# Shaping a minibinder against an anti-sigma factor antagonist

The binder covers a mostly helical surface on an anti-sigma factor antagonist from Bacillota, where hydrophobic side chains lie among serines and arginines, bordered by loops. The 94-residue minibinder meets it with its second and third helices.

Target sequence: MKIEKTVDGTAAMLSLSGSLDALTAGELEAAVAALGEGITDLVLDLEKLEYVSSAGLRQFALAQRRMAGKGSFSLVRVPAFVRDVLTMTGLINHMEVLG

Starting binder: NDEDDEEEIIEKFKKKFEKSFKKARKIFKKSKKNKSDEEIKKMAREFEKKFLREAGKYIKELEKSKGFSSLDSIIKLIDLVADVFNRYMELLLQ

This is the structural model for those sequences.
Amino acid sequence: MKIEKTVDGTAAMLSLSGSLDALTAGELEAAVAALGEGITDLVLDLEKLEYVSSAGLRQFALAQRRMAGKGSFSLVRVPAFVRDVLTMTGLINHMEVLG
Amino acid sequence: NDEDDEEEIIEKFKKKFEKSFKKARKIFKKSKKNKSDEEIKKMAREFEKKFLREAGKYIKELEKSKGFSSLDSIIKLIDLVADVFNRYMELLLQ
């Protein structure tokens, strides 16, 4: 899996490519943990995400929980299959999902 | 009370998941013979999706019981699925 980080002021975007599964979820966890204390807004760009497992969904939920006391968290350019599992699990009601 | 209802729903899912997963693992083990690692990975992903869909039914039940944060409850249900499938995928692809 590939993660590209972009920082603009207090906002960070992580662009995910490939498969987010049990083997790669730790890469996303590390990228979120490495965000500086000055980051108050986190965006995950999922346009190039090809797969998400339960381990990946856990990382989305944990990122939302991490940002809840700091600012904002959103998913953007969300593929239909990702939106489907977010709807299925109810996570879509607990985070901002755009596009 | 609402906390007791939440724990009952989560425990009900846990018991059903454990039973269904044991059955699915047996069927999956028989089905994986003479299959490539990529085919096995695809099969496991389909089983995981089925269990996430089942978790979604219990999450809807939690939402109907109202009034408290469901994010932590959703994480608990996803954790159950993720922990089991993480270990299972490691064993399957050894």
């Amino acid at each position: 899996m590939k993660i590209e980080k972009t920082v603009d002021g207090t906002a960070a975007m992580l662009s995910l490519s490939g498969s987010l599964d049990a083997l790669t979820a730790g890469e996303l966890e590390a990228a979120v943990a490495a965000l500086g204390e000055g980051i108050t807004d986190l965006v995950l760009d999922l346009e190039k995400l090809e797969y998400v497992s339960s381990a990946g969904l856990r990382q989305f939920a944990l990122a939302q929980r991490r940002m809840a006391g700091k600012g904002s968290f959103s998913l953007v350019r969300v593929p239909a299959f990702v939106r489907d599992v977010l709807t299925m699990t109810g996570l879509i009601n607990h985070m901002e999902v755009l596009g | 009370n609402d906390e007791d209802d939440e724990e009952e729903i989560i425990e009900k899912f846990k018991k059903k998941f454990e039973k269904s997963f044991k059955k699915a693992r047996k069927i999956f083990k028989k089905s994986k013979k003479n299959k490539s690692d990529e085919e096995i990975k695809k099969m496991a992903r389909e089983f995981e999706k089925k269990f996430l869909r089942e978790a979604g039914k219990y999450i809807k039940e939690l939402e109907k019981s109202k009034g408290f944060s469901s994010l932590d409850s959703i994480i608990k249900l996803i954790d159950l699925v993720a922990d089991v499938f993480n270990r299972y995928m490691e064993l399957l692809l050894q």

Every structure and every verdict on binding here comes from computation, not experiment. Each variant is compared with the baseline, the best design up to that point, and all mutations are in the binder.

## 1. What does Ala82Val do?

It is predicted to be tolerated. On helix 3, valine extends alanine's contact with target Ser54 to Ala55 and Arg58. Other contacts disappear, including the salt bridge from binder Asp83 to Arg58, perhaps cancelling the gain. The baseline stands.

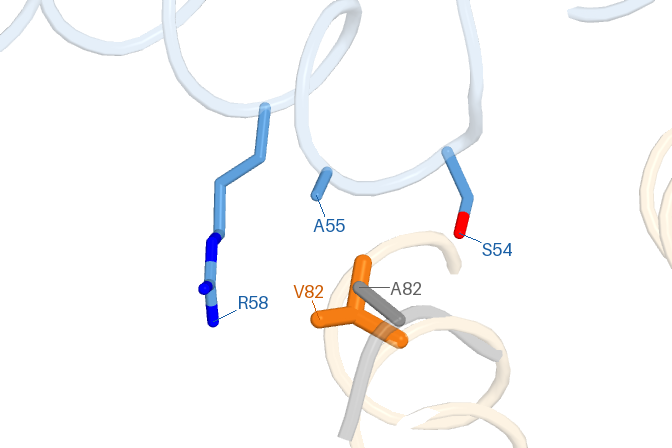
Ala82Val beside target Ser54, Ala55 and Arg58, with the old side chain gray, the new one orange and target residues blue. Here and below, any dashes link polar atoms that lie close in one sampled model; some don't hold up in repeat predictions, and the text doesn't count them.

## 2. How do Leu52Ile, Glu63Arg and Ile74Lys fare together?

They are expected to hurt badly. Position 52 on helix 2 leaves target Ser54 and Leu57 for Ser53, Phe81 and Val85. Binder Arg63 and Lys74 gain hydrogen bonds, but Lys74 also puts a charge against the target's hydrophobic Leu91. Either that charge or the altered packing could be responsible.

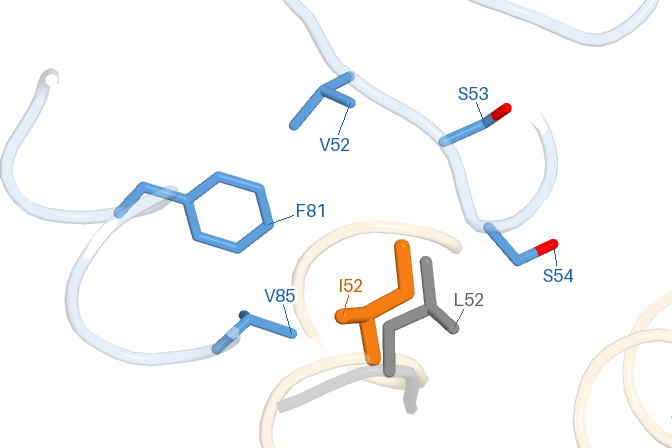
Leu52Ile with target Ser53, Ser54, Phe81 and Val85, the old binder laid onto the new pose.

## 3. What follows from Asp79Ser?

This mutation is expected to enhance affinity and enters the baseline. Aspartate on helix 3 forms a salt bridge with target Arg58, which serine only grazes. However, binder Ile75 now reaches target Leu62, and Ile78 reaches Thr89. The smaller side chain may let the helix settle more snugly.

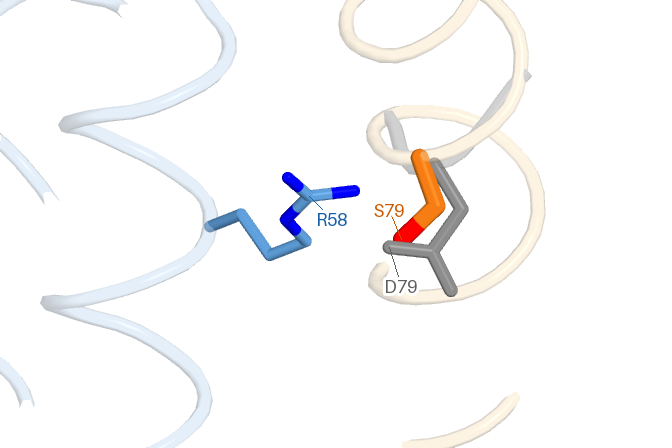
Asp79Ser next to target Arg58.

## 4. What about Lys49Trp, Ser69Gln and Asn86Met?

The trio is predicted to be tolerated, without displacing the baseline. Tryptophan on helix 2 keeps lysine's contact with target Met88 and adds Tyr51, Phe81, Val85 and a hydrogen bond to the Val52 backbone. Binder Gln69 bonds to target Asn93, and Met86 stays against Ala22. Why these gains bring no benefit is unclear.

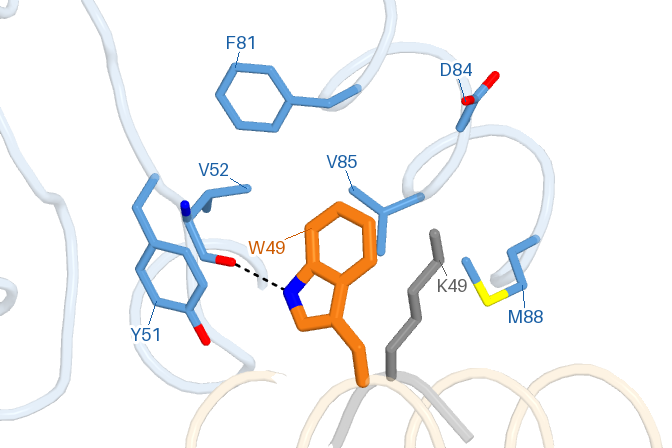
Lys49Trp among target Tyr51, Val52, Phe81, Val85 and Met88.

## 5. How does Lys49Tyr do alone?

It is expected neither to help nor to hurt, and is not kept. Tyrosine trades target Met88 for Tyr51, Val85 and the Val52 backbone. As in the tryptophan variant, binder Glu48 loses its hydrogen bond to Tyr51, so a ring here may simply exchange one interaction for another.

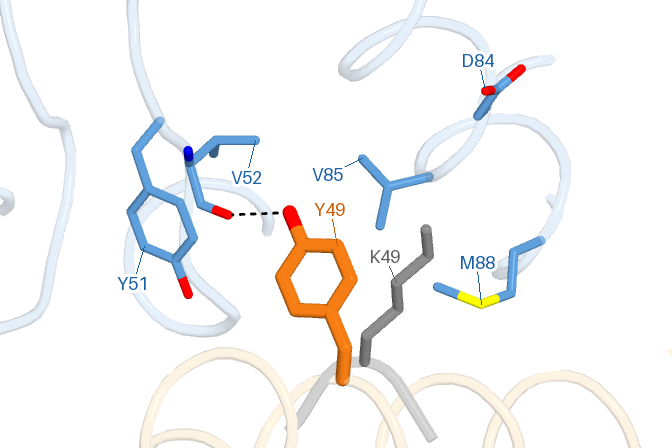
Lys49Tyr near target Tyr51, Val52, Val85 and Met88.

## 6. What comes of Leu52Val, Tyr58Gln and Asp83Lys?

The combination is expected to reduce affinity. Valine keeps target Ser54 but falls short of Leu57 and Thr89, while lysine at 83 gives up the salt bridge to target Arg58. Binder position 58 makes no lasting contact either way. Lost packing and reversed charge are both plausible causes.

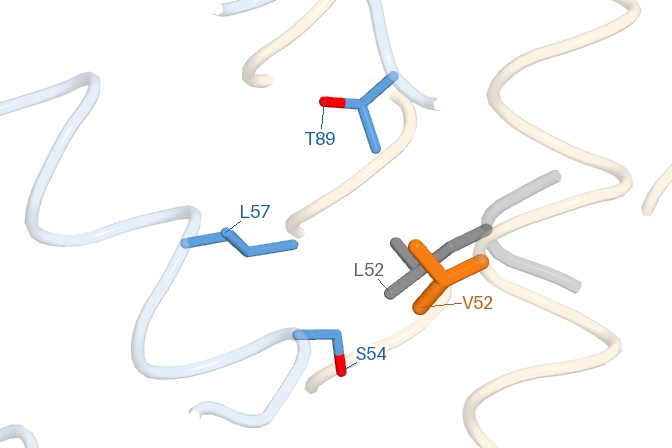
Leu52Val facing target Ser54, Leu57 and Thr89.

## 7. What is the effect of Ala82Leu?

It is predicted to be severely damaging. Alanine nestles against target Ser54 and Ala55, with a backbone hydrogen bond to Ser54; leucine retains only Ala55. Binder Ile75, Ile78 and Val81 each lose a contact too. The site apparently accommodates valine, whereas the longer leucine may pry helix 3 away.

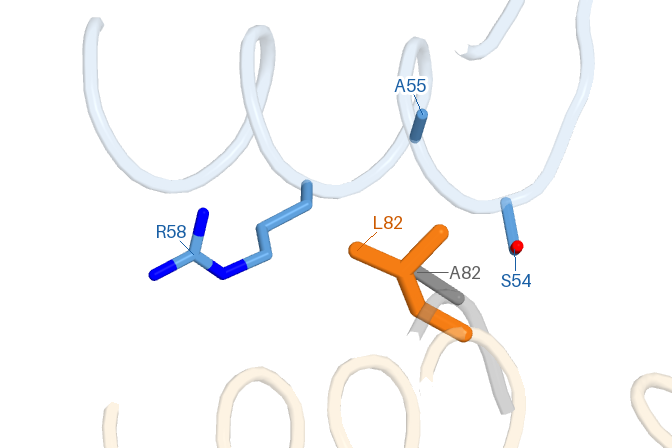
Ala82Leu with target Ser54, Ala55 and Arg58.

## 8. Where does Leu71Phe lead?

The swap is predicted to be tolerated, leaving the baseline unchanged. Early in helix 3, phenylalanine keeps target Gln64 and His94, drops Arg65 and adds Ala61 and Leu91. Binder Ile74 and Ile78 lose some packing, suggesting that the ring mostly redistributes contact.

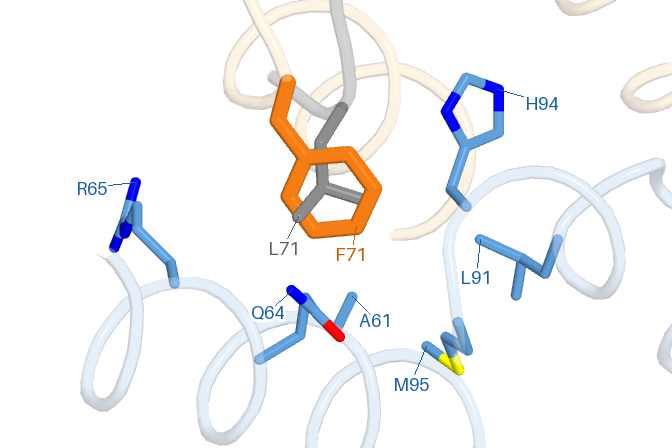
Leu71Phe among target Ala61, Gln64, Arg65, Leu91 and His94.

## 9. How do Arg45His, Glu48Asp and Val81Ile perform?

Together they are predicted to be advantageous, and all join the baseline. His45 stays against target Tyr51, and Ile81 against Ser54. The shorter Asp48 on helix 2 gives up a hydrogen bond to Tyr51 but still bonds to both the side chain and backbone of Ser54.

Binder Asn86 gains hydrogen bonds to target Ser53 and the Ala55 backbone, and Ser79 gains one to Arg58. A better polar fit may explain the result, though no single mutation can take credit.

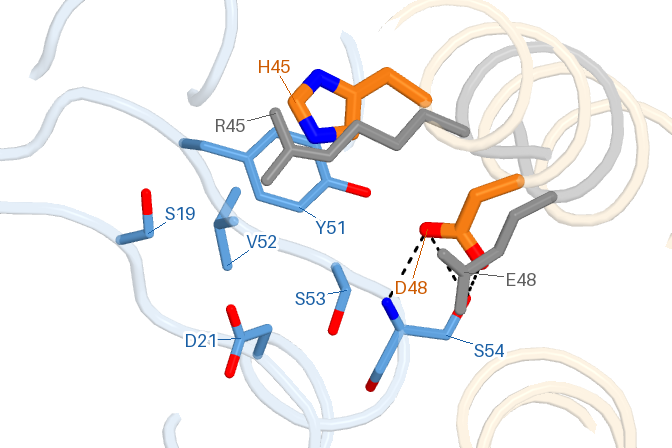
Glu48Asp and Arg45His near target Asp21, Tyr51, Ser53 and Ser54.

## 10. What happens with Ile78Val, Ile81Val and Glu90Ala?

This set is expected to hurt. Shortening Ile78, in the middle of helix 3, loses target Leu57, Thr89 and Leu91, leaving Ser54 and Arg58. Val81 still meets Ser54, but Ala90 loses target Leu23. Thinner hydrophobic packing at 78 is a likely contributor.

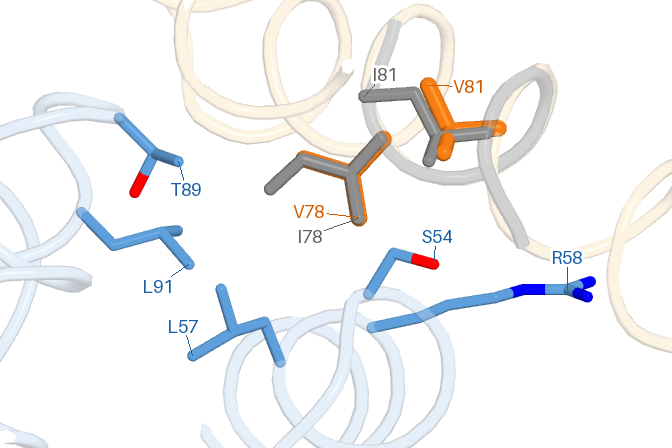
Ile78Val and Ile81Val with target Ser54, Leu57, Arg58, Thr89 and Leu91.

## 11. What does Ser70Thr change?

Very little: it is predicted to be tolerated and is not adopted. Both residues merely brush target His94 from the loop before helix 3, so the extra methyl group seems to have little to engage.

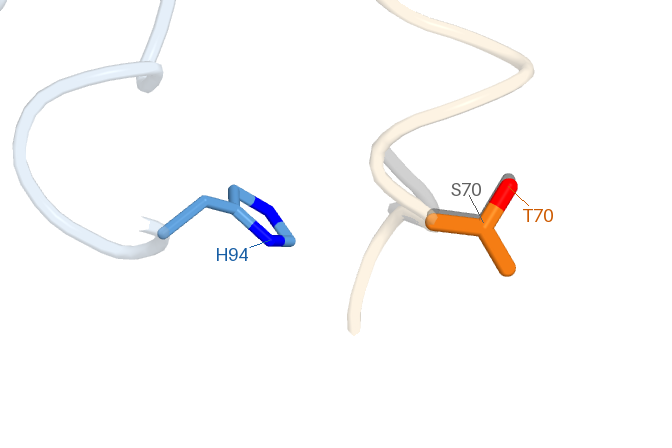
Ser70Thr beside target His94.

## 12. What results from Gly56Pro, Ser79Glu and Glu90Pro?

They are expected to reduce affinity sharply. Glu79 restores a salt bridge to target Arg58 and Pro56 rests on Met88, but Pro90 loses Leu23, and binder Leu52 and Leu71 shed contacts. Both prolines fall in helices, where their missing backbone hydrogen may be disruptive. An acid at 79 could also cost something, as aspartate appears to.

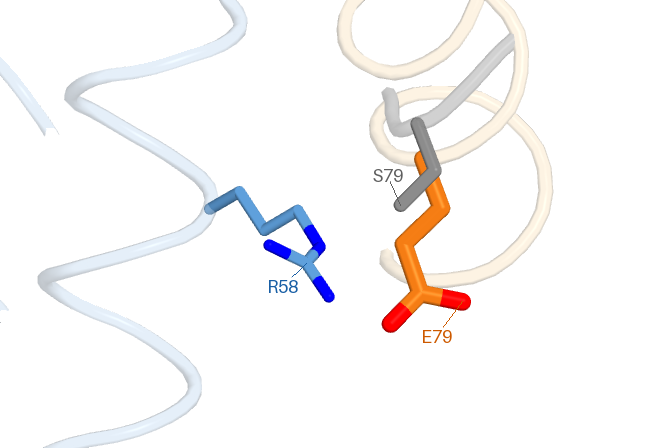
Ser79Glu next to target Arg58.

## 13. How about His45Phe, Leu71Ala and Glu90Asp?

The variant is predicted to be highly damaging. In this baseline Leu71 spans target Ala61, Gln64, Arg65 and His94, while alanine keeps only His94. Phe45 adds contact with target Asp21, and Asp90 scarcely reaches Leu23. The emptied space at 71 is a reasonable suspect, though untested alone.

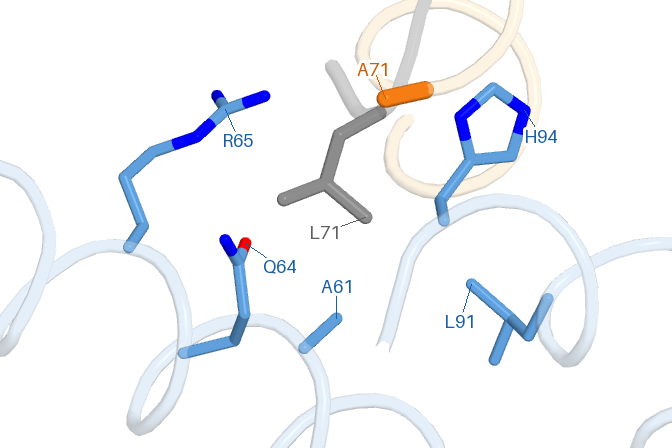
Leu71Ala with target Ala61, Gln64, Arg65 and His94.

## 14. What do His45Tyr, Gly56Tyr and Leu71Met bring?

Jointly they are expected to hurt. Tyr45 hydrogen-bonds to target Asp21, Tyr56 lies against Met88, and Met71 exchanges Arg65 for Leu91, as the tolerated phenylalanine does. Binder Arg53 loses Met88 and Leu52 loses Thr89, so bulk at 56 may be displacing its helix 2 neighbors.

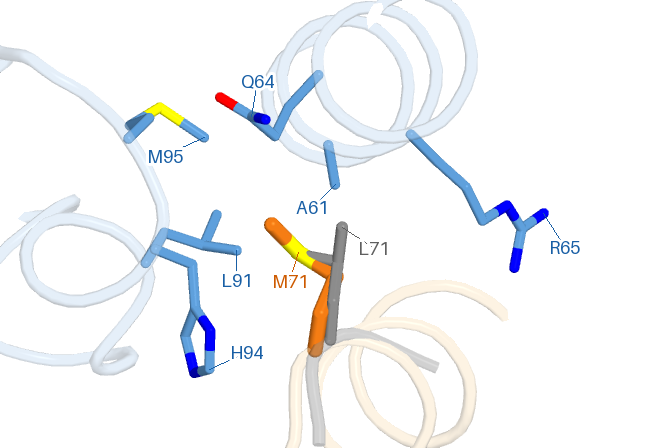
Leu71Met among target Ala61, Gln64, Arg65, Leu91 and His94.

## 15. How does Asp48Val turn out?

It is expected to hurt greatly, and the model can no longer place the binder reliably. Aspartate sits against target Ser53 and accepts hydrogen bonds from Ser54, which valine's side chain cannot do. This suggests a polar anchor that either aspartate or glutamate can supply.

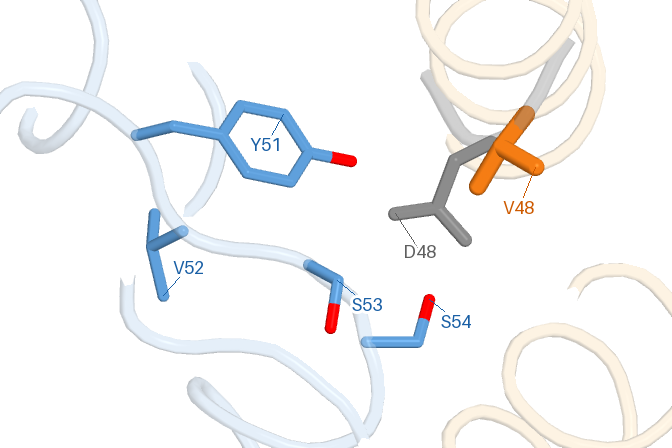
Asp48Val near target Tyr51, Ser53 and Ser54, the variant laid onto the earlier design's pose.

## 16. What is the outcome of Ile75Lys, Ile78Leu and Glu90Met?

The three are predicted to be damaging. Lys75 keeps target Leu62 but loses its packing on Ala61 and Arg65, and brings a positive charge near that arginine. Leu78 misses target Thr89 and Leu91, while Met90 adds Ala22. Repulsion and a poorer hydrophobic fit may both contribute.

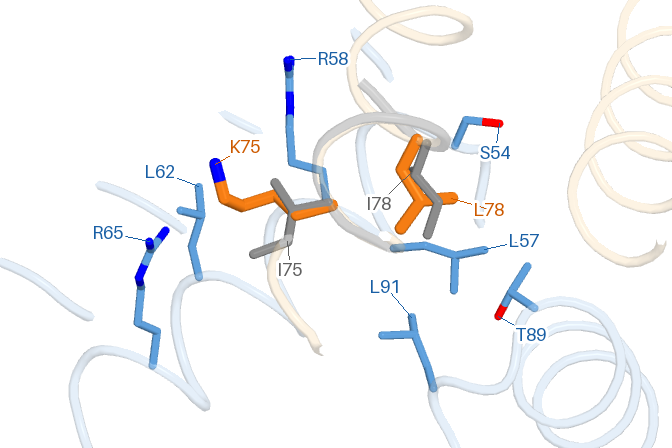
Ile78Leu and Ile75Lys with target Leu57, Leu62, Arg65, Thr89 and Leu91.

## 17. What does Ile75Pro do?

It is expected to reduce affinity steeply. Of isoleucine's target partners, Ala61, Leu62 and Arg65, proline retains just Ala61. Binder Leu71 also loses Ala61 and His94, consistent with proline distorting helix 3 as well as removing bulk.

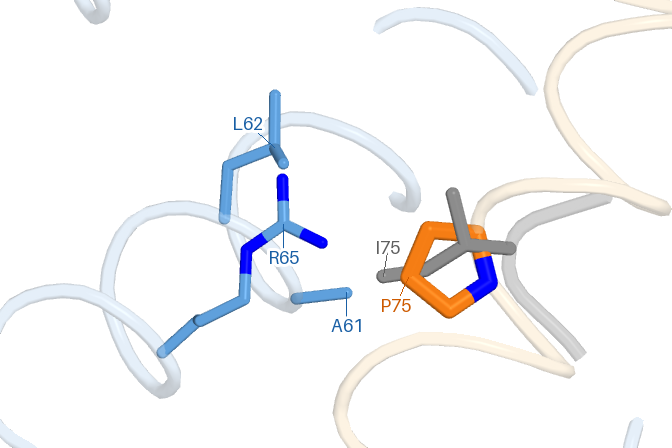
Ile75Pro facing target Ala61, Leu62 and Arg65.

## Which design comes out best?

Variant 9 does, carrying Arg45His, Glu48Asp, Asp79Ser and Val81Ile. It is predicted to bind far better than the starting design, with a confidently modelled interface.

Final binder: NDEDDEEEIIEKFKKKFEKSFKKARKIFKKSKKNKSDEEIKKMAHEFDKKFLREAGKYIKELEKSKGFSSLDSIIKLISLIADVFNRYMELLLQ

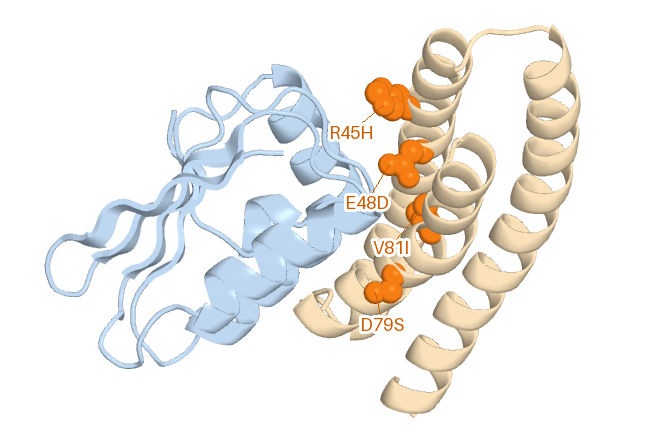
The final complex, with the target pale blue, the binder pale orange and side chains that differ from the start as orange spheres.

## What does this target want from a binder?

The predictions favor a hydrogen-bond acceptor at binder position 48, aspartate in the best design, facing target Ser54. Nearby, position 82 should stay small, and Asn86 adds polar contacts. Opposite target Arg58, serine at 79 is preferred to aspartate, while binder Asp83 and Asp72 form salt bridges with Arg58 and Arg65, respectively.

The hydrophobic contact rests on binder Leu52, Ile75 and Ile78, covering target Leu57, Ala61, Leu62, Thr89 and Leu91, with leucine or phenylalanine at 71. Much of this evidence comes from combined mutations.

The clearest predicted hazards are valine at 48, leucine at 82 and proline at 75. Grouped mutations also caution against shrinking the hydrophobic side chains or placing lysine among them. Aromatic rings at 49 add contacts but no predicted advantage.